Student: The target is a Bacillus DUF4352 domain-containing protein: MLYQNPPLIEVNQEQDHNGYKMIVKKIEIADKETLVYFTAKNDATAAFNFYDFNSKLIVNGQQLEYQDNYEAKYPKIPQGMMPGVTSDAVLTFPKLPIEQGELQLILEGSSENYDITLEPFNYKIKF
The starting minibinder is: QREEEREGTRAGREEKRRLLREVQENAREILELLEEKGHSEGIDESIREQLEEALRNANSPNAKLRRYTALRVRKILEFVRQ

Predicted structure:
């Protein structure tokens, strides 16, 4: 099979915890890295904190190490993201070790309304 | 019952103090390393901005944000030490 484009996994899965929405759009599997494209929407009444370093990508029981964006090469979710704001972002991980299977993505955040504890945003994605 | 609440409160204050000191110590080391080594102008500026934000967030009443902040600063230090 001739190689044309990096594999792209269309995801389009939304999780909503207390009005904080996290939409995983797609995952791009490049030669040296894996890119996770997602959107955060704050439809709640208090600011939202996203914890990018707490993000986990798990494939066949192996957790891939989150790669930080020190150069600000990709957009990031701002801390203290205000109600009514929508932000796009990209997370980077090492290249997936397999060409097909199932992966689990876990994203973490918190509400500045301290009476609310947000569960992790958990996605199971077949590719 | 009351004793458990006091210990939880004491433990929470101890963790906050410990994490704050860790963030401050690590931020200072990062700044020293940036002056010695240097990276690209864009990377160094980004790191300095992140440290300023981290020092503010280390005092947040939000325990998860304090823990995340300490982790971020540790990761920046690991990166700069390379």
Where do they meet?

Tutor: The binder's second and third helices and an intervening loop cover target Tyr51, Phe53, Tyr70 and Tyr114, with acidic Asp52, Asp68 and Glu71 alongside. Every structure and outcome here is computed, with nothing measured in a lab.

Student: Binder Tyr68 touches target Tyr51, Asp52 and Phe53, while binder Lys75 meets target Phe53 and Tyr70. How does Tyr68→Arg/Lys75→His affect complex formation?

Tutor: It is predicted to be strongly disfavoured, so the starting design remains the parent sequence. No reliable placement emerges, perhaps because arginine cannot replace a ring among aromatics.

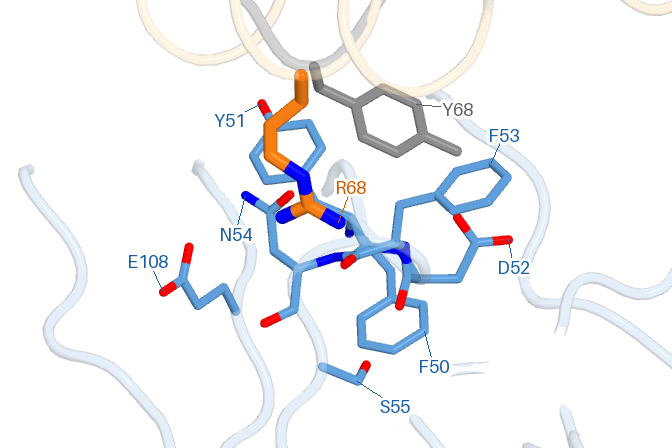
Tyr68→Arg overlaid on the parent pose near target Tyr51, Asp52 and Phe53, with the old side chain gray, the new orange and the target blue. Throughout, dashed lines are the polar contacts of just the one model drawn; the text counts only contacts that most of the models share.

Student: Binder Ser46 hydrogen-bonds to target Tyr70's backbone, and binder Phe79 rests against that residue. Is Ser46→Asn/Phe79→Tyr a gain-of-binding variant?

Tutor: Yes, the predicted gain is large, and this becomes the parent sequence. Asn46 keeps the bond and reaches target Lys73, while binder Ile43 and Ile47 join Tyr79 around target Tyr70. Fuller enclosure probably helps, though neither substitution is tested alone.

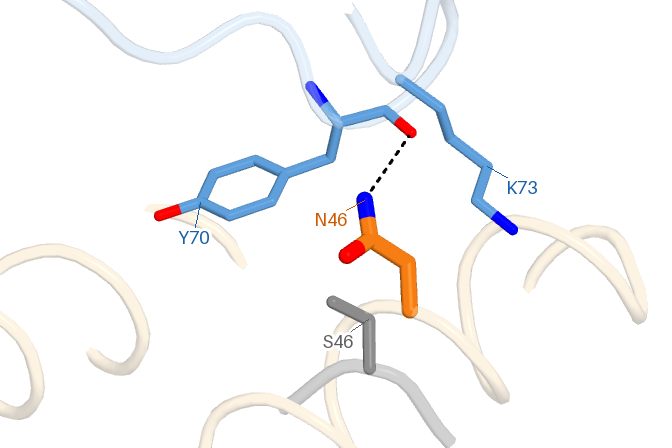
Ser46→Asn with target Tyr70 and Lys73.

Student: Would Ile43→Val/Lys64→Pro/Ile76→Phe/Tyr79→Phe tighten or loosen the grip? Binder Lys64 touches target Tyr51, and the others touch target Tyr70.

Tutor: Loosen it greatly, the prediction says. Val43 loses contact, binder Asn46 loses its hydrogen bond, and binder Arg72 loses its salt bridge to target Asp52. Proline may also disturb the third helix.

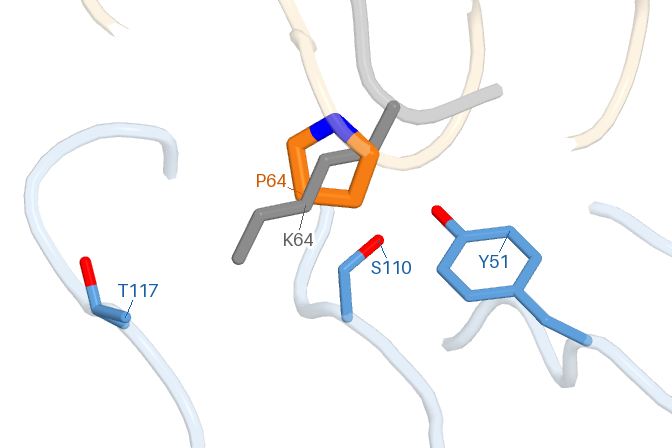
Lys64→Pro with target Tyr51 and Ser110.

Student: Binder Glu4 and Asn62 touch target Tyr114, with Asn62 also hydrogen-bonding to target Ser110 and Glu112. Binder Ile47 and Tyr79 flank target Tyr70. Predict the outcome of Glu4→Val/Ile47→Val/Asn62→Arg/Tyr79→Trp.

Tutor: Complex formation is predicted to suffer badly. Arg62 finds target backbone at Ser111 and Ile116, but binder Val47 and Ile43 leave target Tyr70, which may outweigh that.

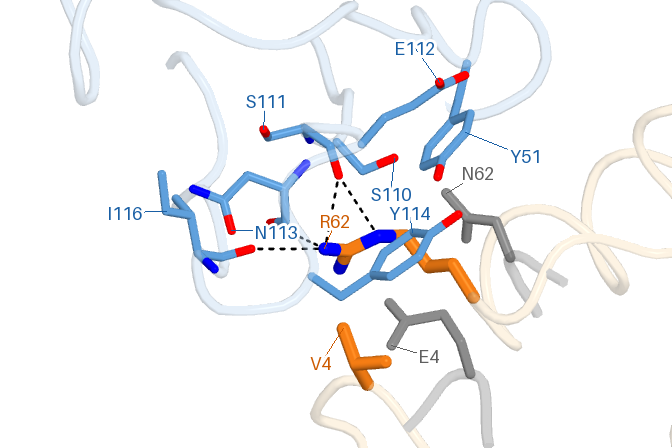
Asn62→Arg and Glu4→Val near target Ser110, Glu112 and Tyr114.

Student: Does Asn46→Gln/Asn62→His/Leu71→Pro/Tyr79→Phe gain binding? It replaces both hydrogen-bonding asparagines, a leucine on target Phe53 and a tyrosine on target Tyr70.

Tutor: No, predicted binding falls sharply, leaving no dependable arrangement. A proline within the third helix is a plausible culprit.

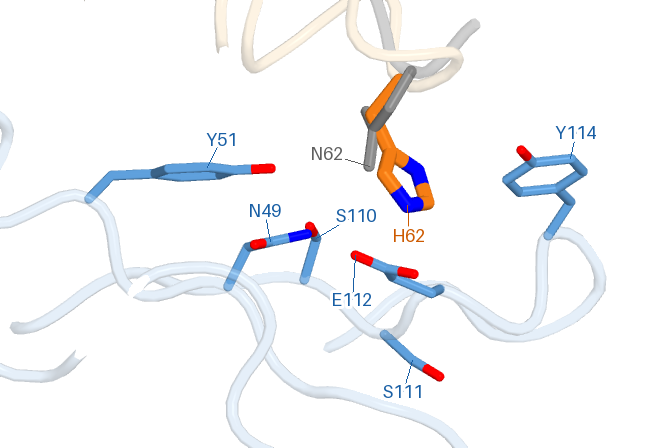
Asn62→His near target Ser110, Glu112 and Tyr114.

Student: Binder Ala58 has no lasting contact, while binder Asn62 bonds to target Ser110 and Glu112. Would Ala58→Val/Asn62→Ile tighten the grip?

Tutor: It is expected to loosen it considerably. Val58 still contacts nothing, and Ile62 touches target Glu112 and Tyr114 without hydrogen bonds. That polar patch seems to prefer an amide.

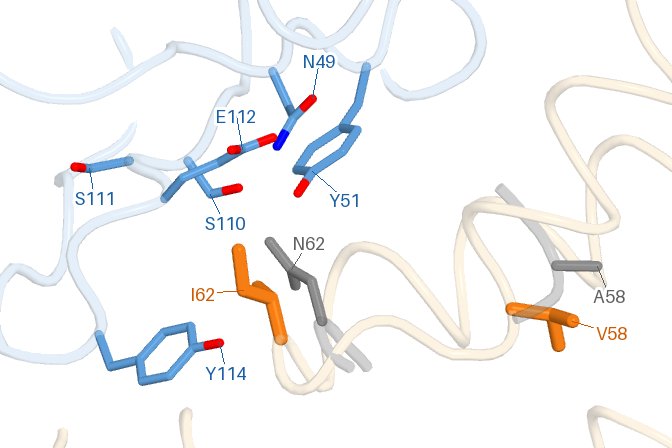
Asn62→Ile and Ala58→Val, shown with target Ser110, Glu112 and Tyr114.

Student: Predict the outcome of Glu4→Ala/Lys16→Ala/Ile43→Ala/Leu71→Met. Binder Glu4 touches target Tyr114, Lys16 has no partner, Ile43 meets target Tyr70 and Glu71, and Leu71 meets target Phe53.

Tutor: Complex formation is predicted to be favoured, making this the parent sequence. Ala4 loses contact, Ala43 keeps target Glu71, and Met71 keeps target Phe53. Binder Ser40 now hydrogen-bonds to target Glu71, binder Glu45 pairs with target Lys73, and binder Gln50 reaches target Tyr70. The smaller Ala43 may let the second helix settle, though the credit cannot be separated.

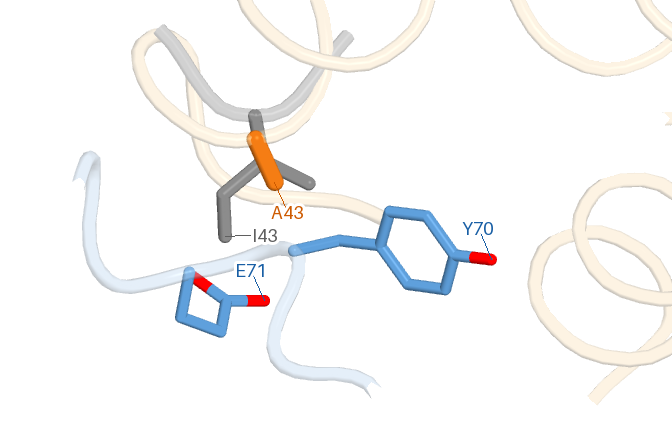
Ile43→Ala with target Tyr70 and Glu71.

Student: Is Ser40→Arg/Ile47→Tyr/Leu65→Asn/Lys75→Ile a gain-of-binding variant? In order, the old residues contact target Glu71, Tyr70, Asn49 with Gln79, and Phe53 with Asp68.

Tutor: No, a large loss is predicted. Asn65 hydrogen-bonds to target Asn49, Tyr51 and Glu112, but Arg40 loses target Glu71 and Ile75 cannot form a salt bridge with target Asp68. The new bonds apparently fail to compensate.

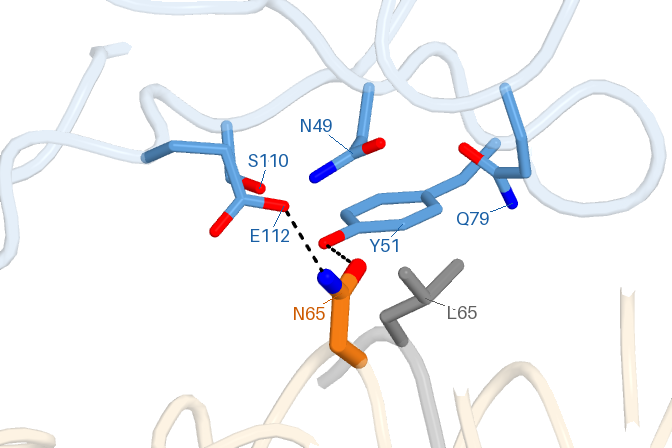
Leu65→Asn with target Asn49, Tyr51 and Glu112.

Student: Binder Asn46 bonds to target Tyr70, Glu49 pairs with target Lys73, Glu53 bonds to target Gln79, and Arg72 bridges target Asp52 and Asp68. Would Asn46→Asp/Glu49→Leu/Glu53→Ser/Arg72→Lys tighten or loosen the grip?

Tutor: Loosen it markedly, as modelled. The binder shifts, Asp46 pairs with target Lys76, and the salt bridges to target Lys73 vanish. Lys72 holds target Asp52 but not Asp68, perhaps because it lacks arginine's broad charged tip.

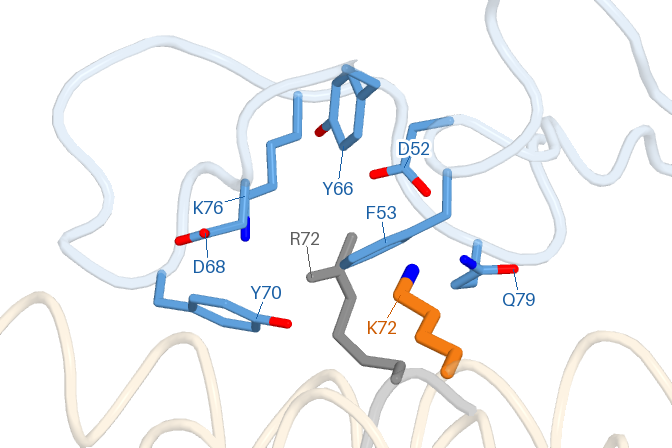
Arg72→Lys with target Asp52, Phe53 and Asp68.

Student: Predict the outcome of Ser40→Asn/Glu45→Gln/Glu49→Trp/Arg72→Asn. The serine bonds to target Glu71, the glutamates pair with target Lys73, and the arginine bridges target Asp52 and Asp68.

Tutor: Complex formation is predicted to be heavily disfavoured. Asn40 only grazes target Glu71, Gln45 and Trp49 disengage, and Asn72 retains just target Phe53. Lost charge pairing is the likely cause.

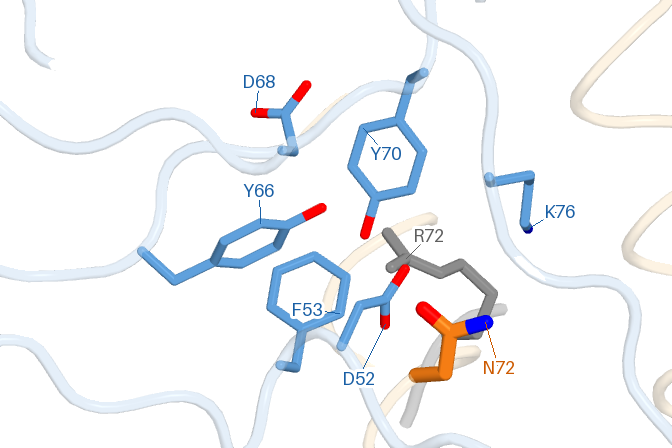
Arg72→Asn with target Asp52, Phe53 and Asp68.

Student: Should Ile47→Arg/Glu49→Leu/Glu53→Lys/Leu65→Tyr count as gaining binding? The old residues meet target Tyr70, Lys73, Gln79 and Asn49, respectively.

Tutor: No, predicted binding drops steeply, with no trustworthy docking. The second helix becomes more positive, which may clash with target Lys73 and Lys76.

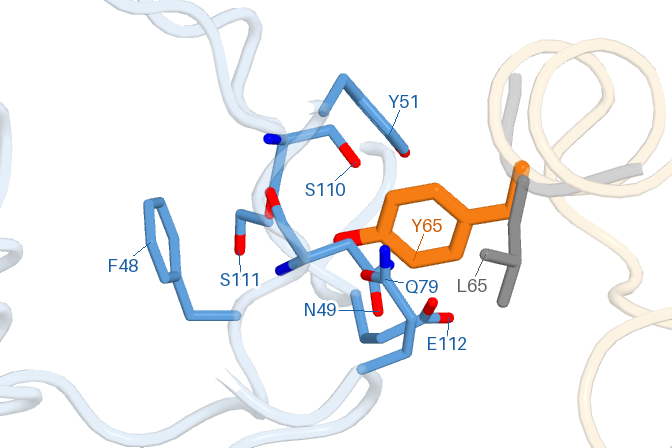
Leu65→Tyr overlaid on the parent pose near target Asn49, Tyr51 and Gln79.

Student: Binder Ala43 touches target Glu71, and binder Tyr68 lies against target Tyr51, Asp52 and Phe53. Which way would Ala43→Glu/Tyr68→Ser move the grip?

Tutor: Toward much looser, by prediction, and the binder's position becomes uncertain. Glu43 could repel target Glu71, while serine is probably too small to replace the ring.

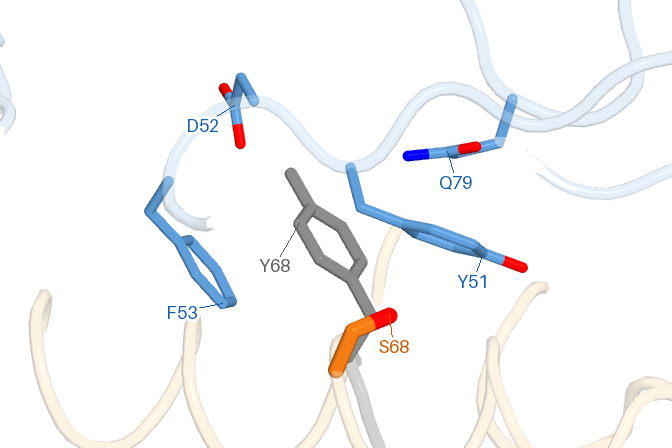
Tyr68→Ser overlaid on the parent pose near target Tyr51, Asp52 and Phe53.

Student: Predict the outcome of Ile47→Arg/Pro61→Gln/Leu65→Met/Arg72→Pro. In the parent, these touch target Tyr70, Tyr114 (faintly), Asn49 and the Asp52–Asp68 pair.

Tutor: The complex is predicted to be far less favourable, and no convincing structure results. Pro72 removes the charge and probably distorts the third helix.

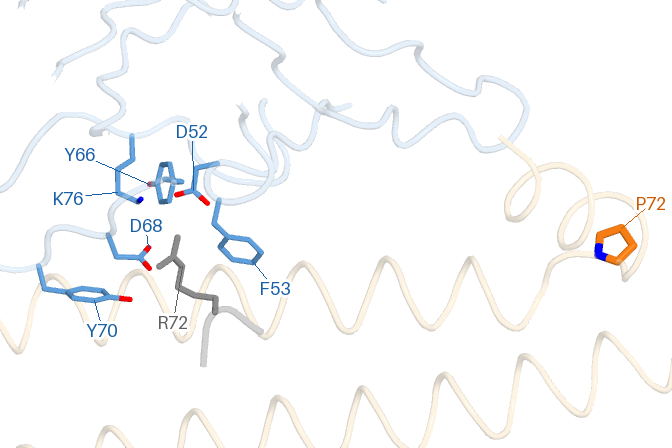
Arg72→Pro overlaid on the parent pose near target Asp52, Phe53 and Asp68.

Student: Binder Ser40 and Tyr79 now both hydrogen-bond to target Glu71, while binder Ile47, Gln50 and Tyr79 surround target Tyr70. Is Ser40→Ala/Ile47→Met/Gln50→Phe/Tyr79→Met a gain-of-binding variant?

Tutor: No, it loses substantial predicted binding. Both methionines touch target Tyr70, but Phe50 does not, and the hydroxyls serving target Glu71 are gone. Greasy contact alone seems insufficient.

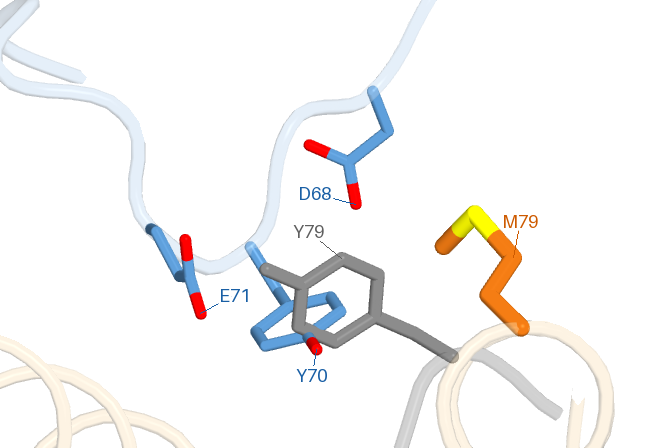
Tyr79→Met with target Tyr70 and Glu71.

Student: Would Ser40→Thr/Glu49→Gln/Glu53→Arg/Lys75→Ala tighten or loosen the grip? The old side chains engage target Glu71, Lys73, Gln79 and Asp68, respectively.

Tutor: Loosen it severely, according to the prediction, with no credible binding mode. Removing charged partners for target Lys73 and Asp68 may be responsible.

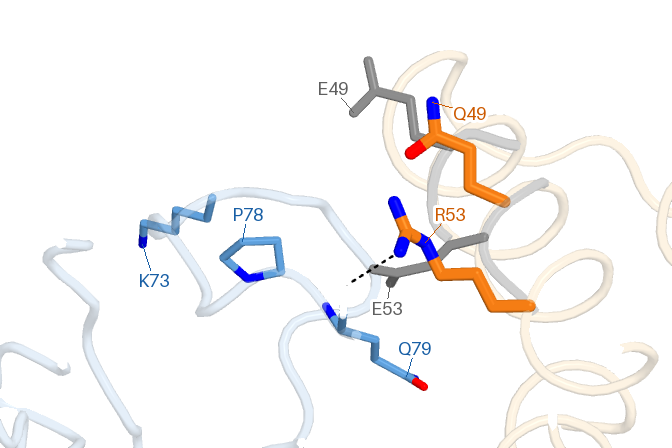
Glu53→Arg and Glu49→Gln overlaid on the parent pose near target Lys73 and Gln79.

Student: Predict the outcome of Arg2→Ser/Gly12→Ala/Lys64→Pro/Tyr79→Phe. Binder Arg2 and Gly12 lack steady contacts, Lys64 touches target Tyr51, and Tyr79 meets target Tyr70 and Glu71.

Tutor: Complex formation is predicted to be strongly disfavoured. Pro64 and Phe79 keep their aromatic neighbours, but Phe79 cannot hydrogen-bond to target Glu71. Contacts are gained and lost elsewhere, so they don't separate the missing hydroxyl from possible proline strain.

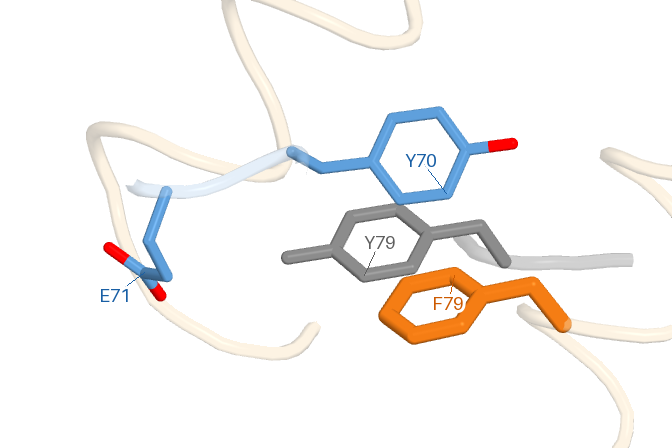
Tyr79→Phe with target Tyr70 and Glu71.

Student: Does Glu49→Trp/Pro61→Val/Leu65→Tyr/Tyr68→Asn gain binding? The old residues meet target Lys73, Tyr114 (faintly), Asn49 and the Tyr51–Phe53 stretch.

Tutor: No, the predicted loss is large. The binder moves, and although Tyr65 and Asn68 touch target Tyr51, Asn68 loses target Asp52 and Phe53, and Trp49 loses target Lys73. Again, the ring at binder position 68 looks hard to replace.

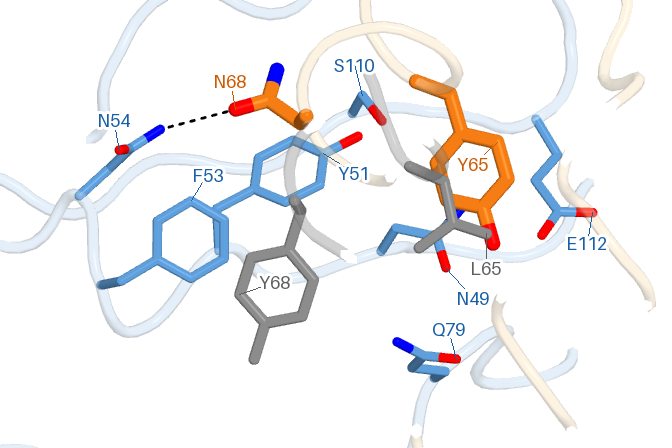
Tyr68→Asn and Leu65→Tyr near target Asn49, Tyr51 and Phe53.

Student: Which design comes out best?

Tutor: The parent sequence from the seventh step, carrying Glu4→Ala/Lys16→Ala/Ile43→Ala/Ser46→Asn/Leu71→Met/Phe79→Tyr. It is predicted to bind far better than the start, with a confidently modelled interface: QREAEREGTRAGREEARRLLREVQENAREILELLEEKGHSEGADENIREQLEEALRNANSPNAKLRRYTAMRVRKILEYVRQ

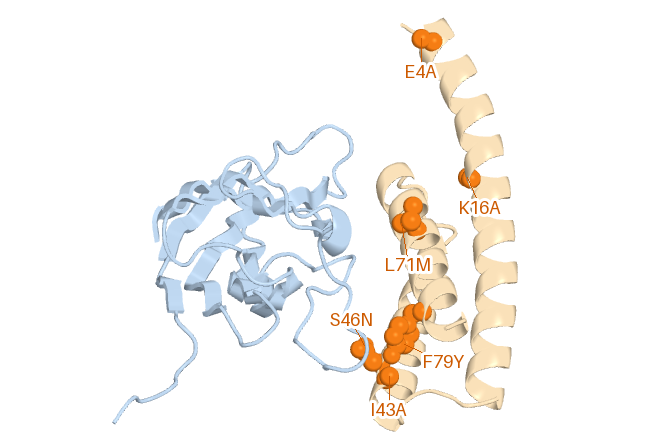
The final complex, with the target pale blue, the binder pale orange and the changed side chains as orange spheres.

Student: What does this target want from a binder?

Tutor: Every step combines substitutions, so individual preferences are inferred. The predictions favour an aromatic ring at binder position 68 against target Tyr51 and Phe53, with binder Met71 alongside, and binder Arg72 and Lys75 facing the target's aspartates. They favour enclosing target Tyr70 with binder Ile47, Gln50, Ile76 and Tyr79, while binder Asn46 bonds to its backbone.

Target Glu71 suits hydroxyls at binder positions 40 and 79, with a small residue at 43. Target Lys73 suits binder Glu45 and Glu49, target Gln79 suits binder Glu53, and target Glu112 suits binder Asn62. The predictions argue against prolines in the third helix, added positive charge on the second helix's contact face, and trading these polar partners for hydrophobic bulk.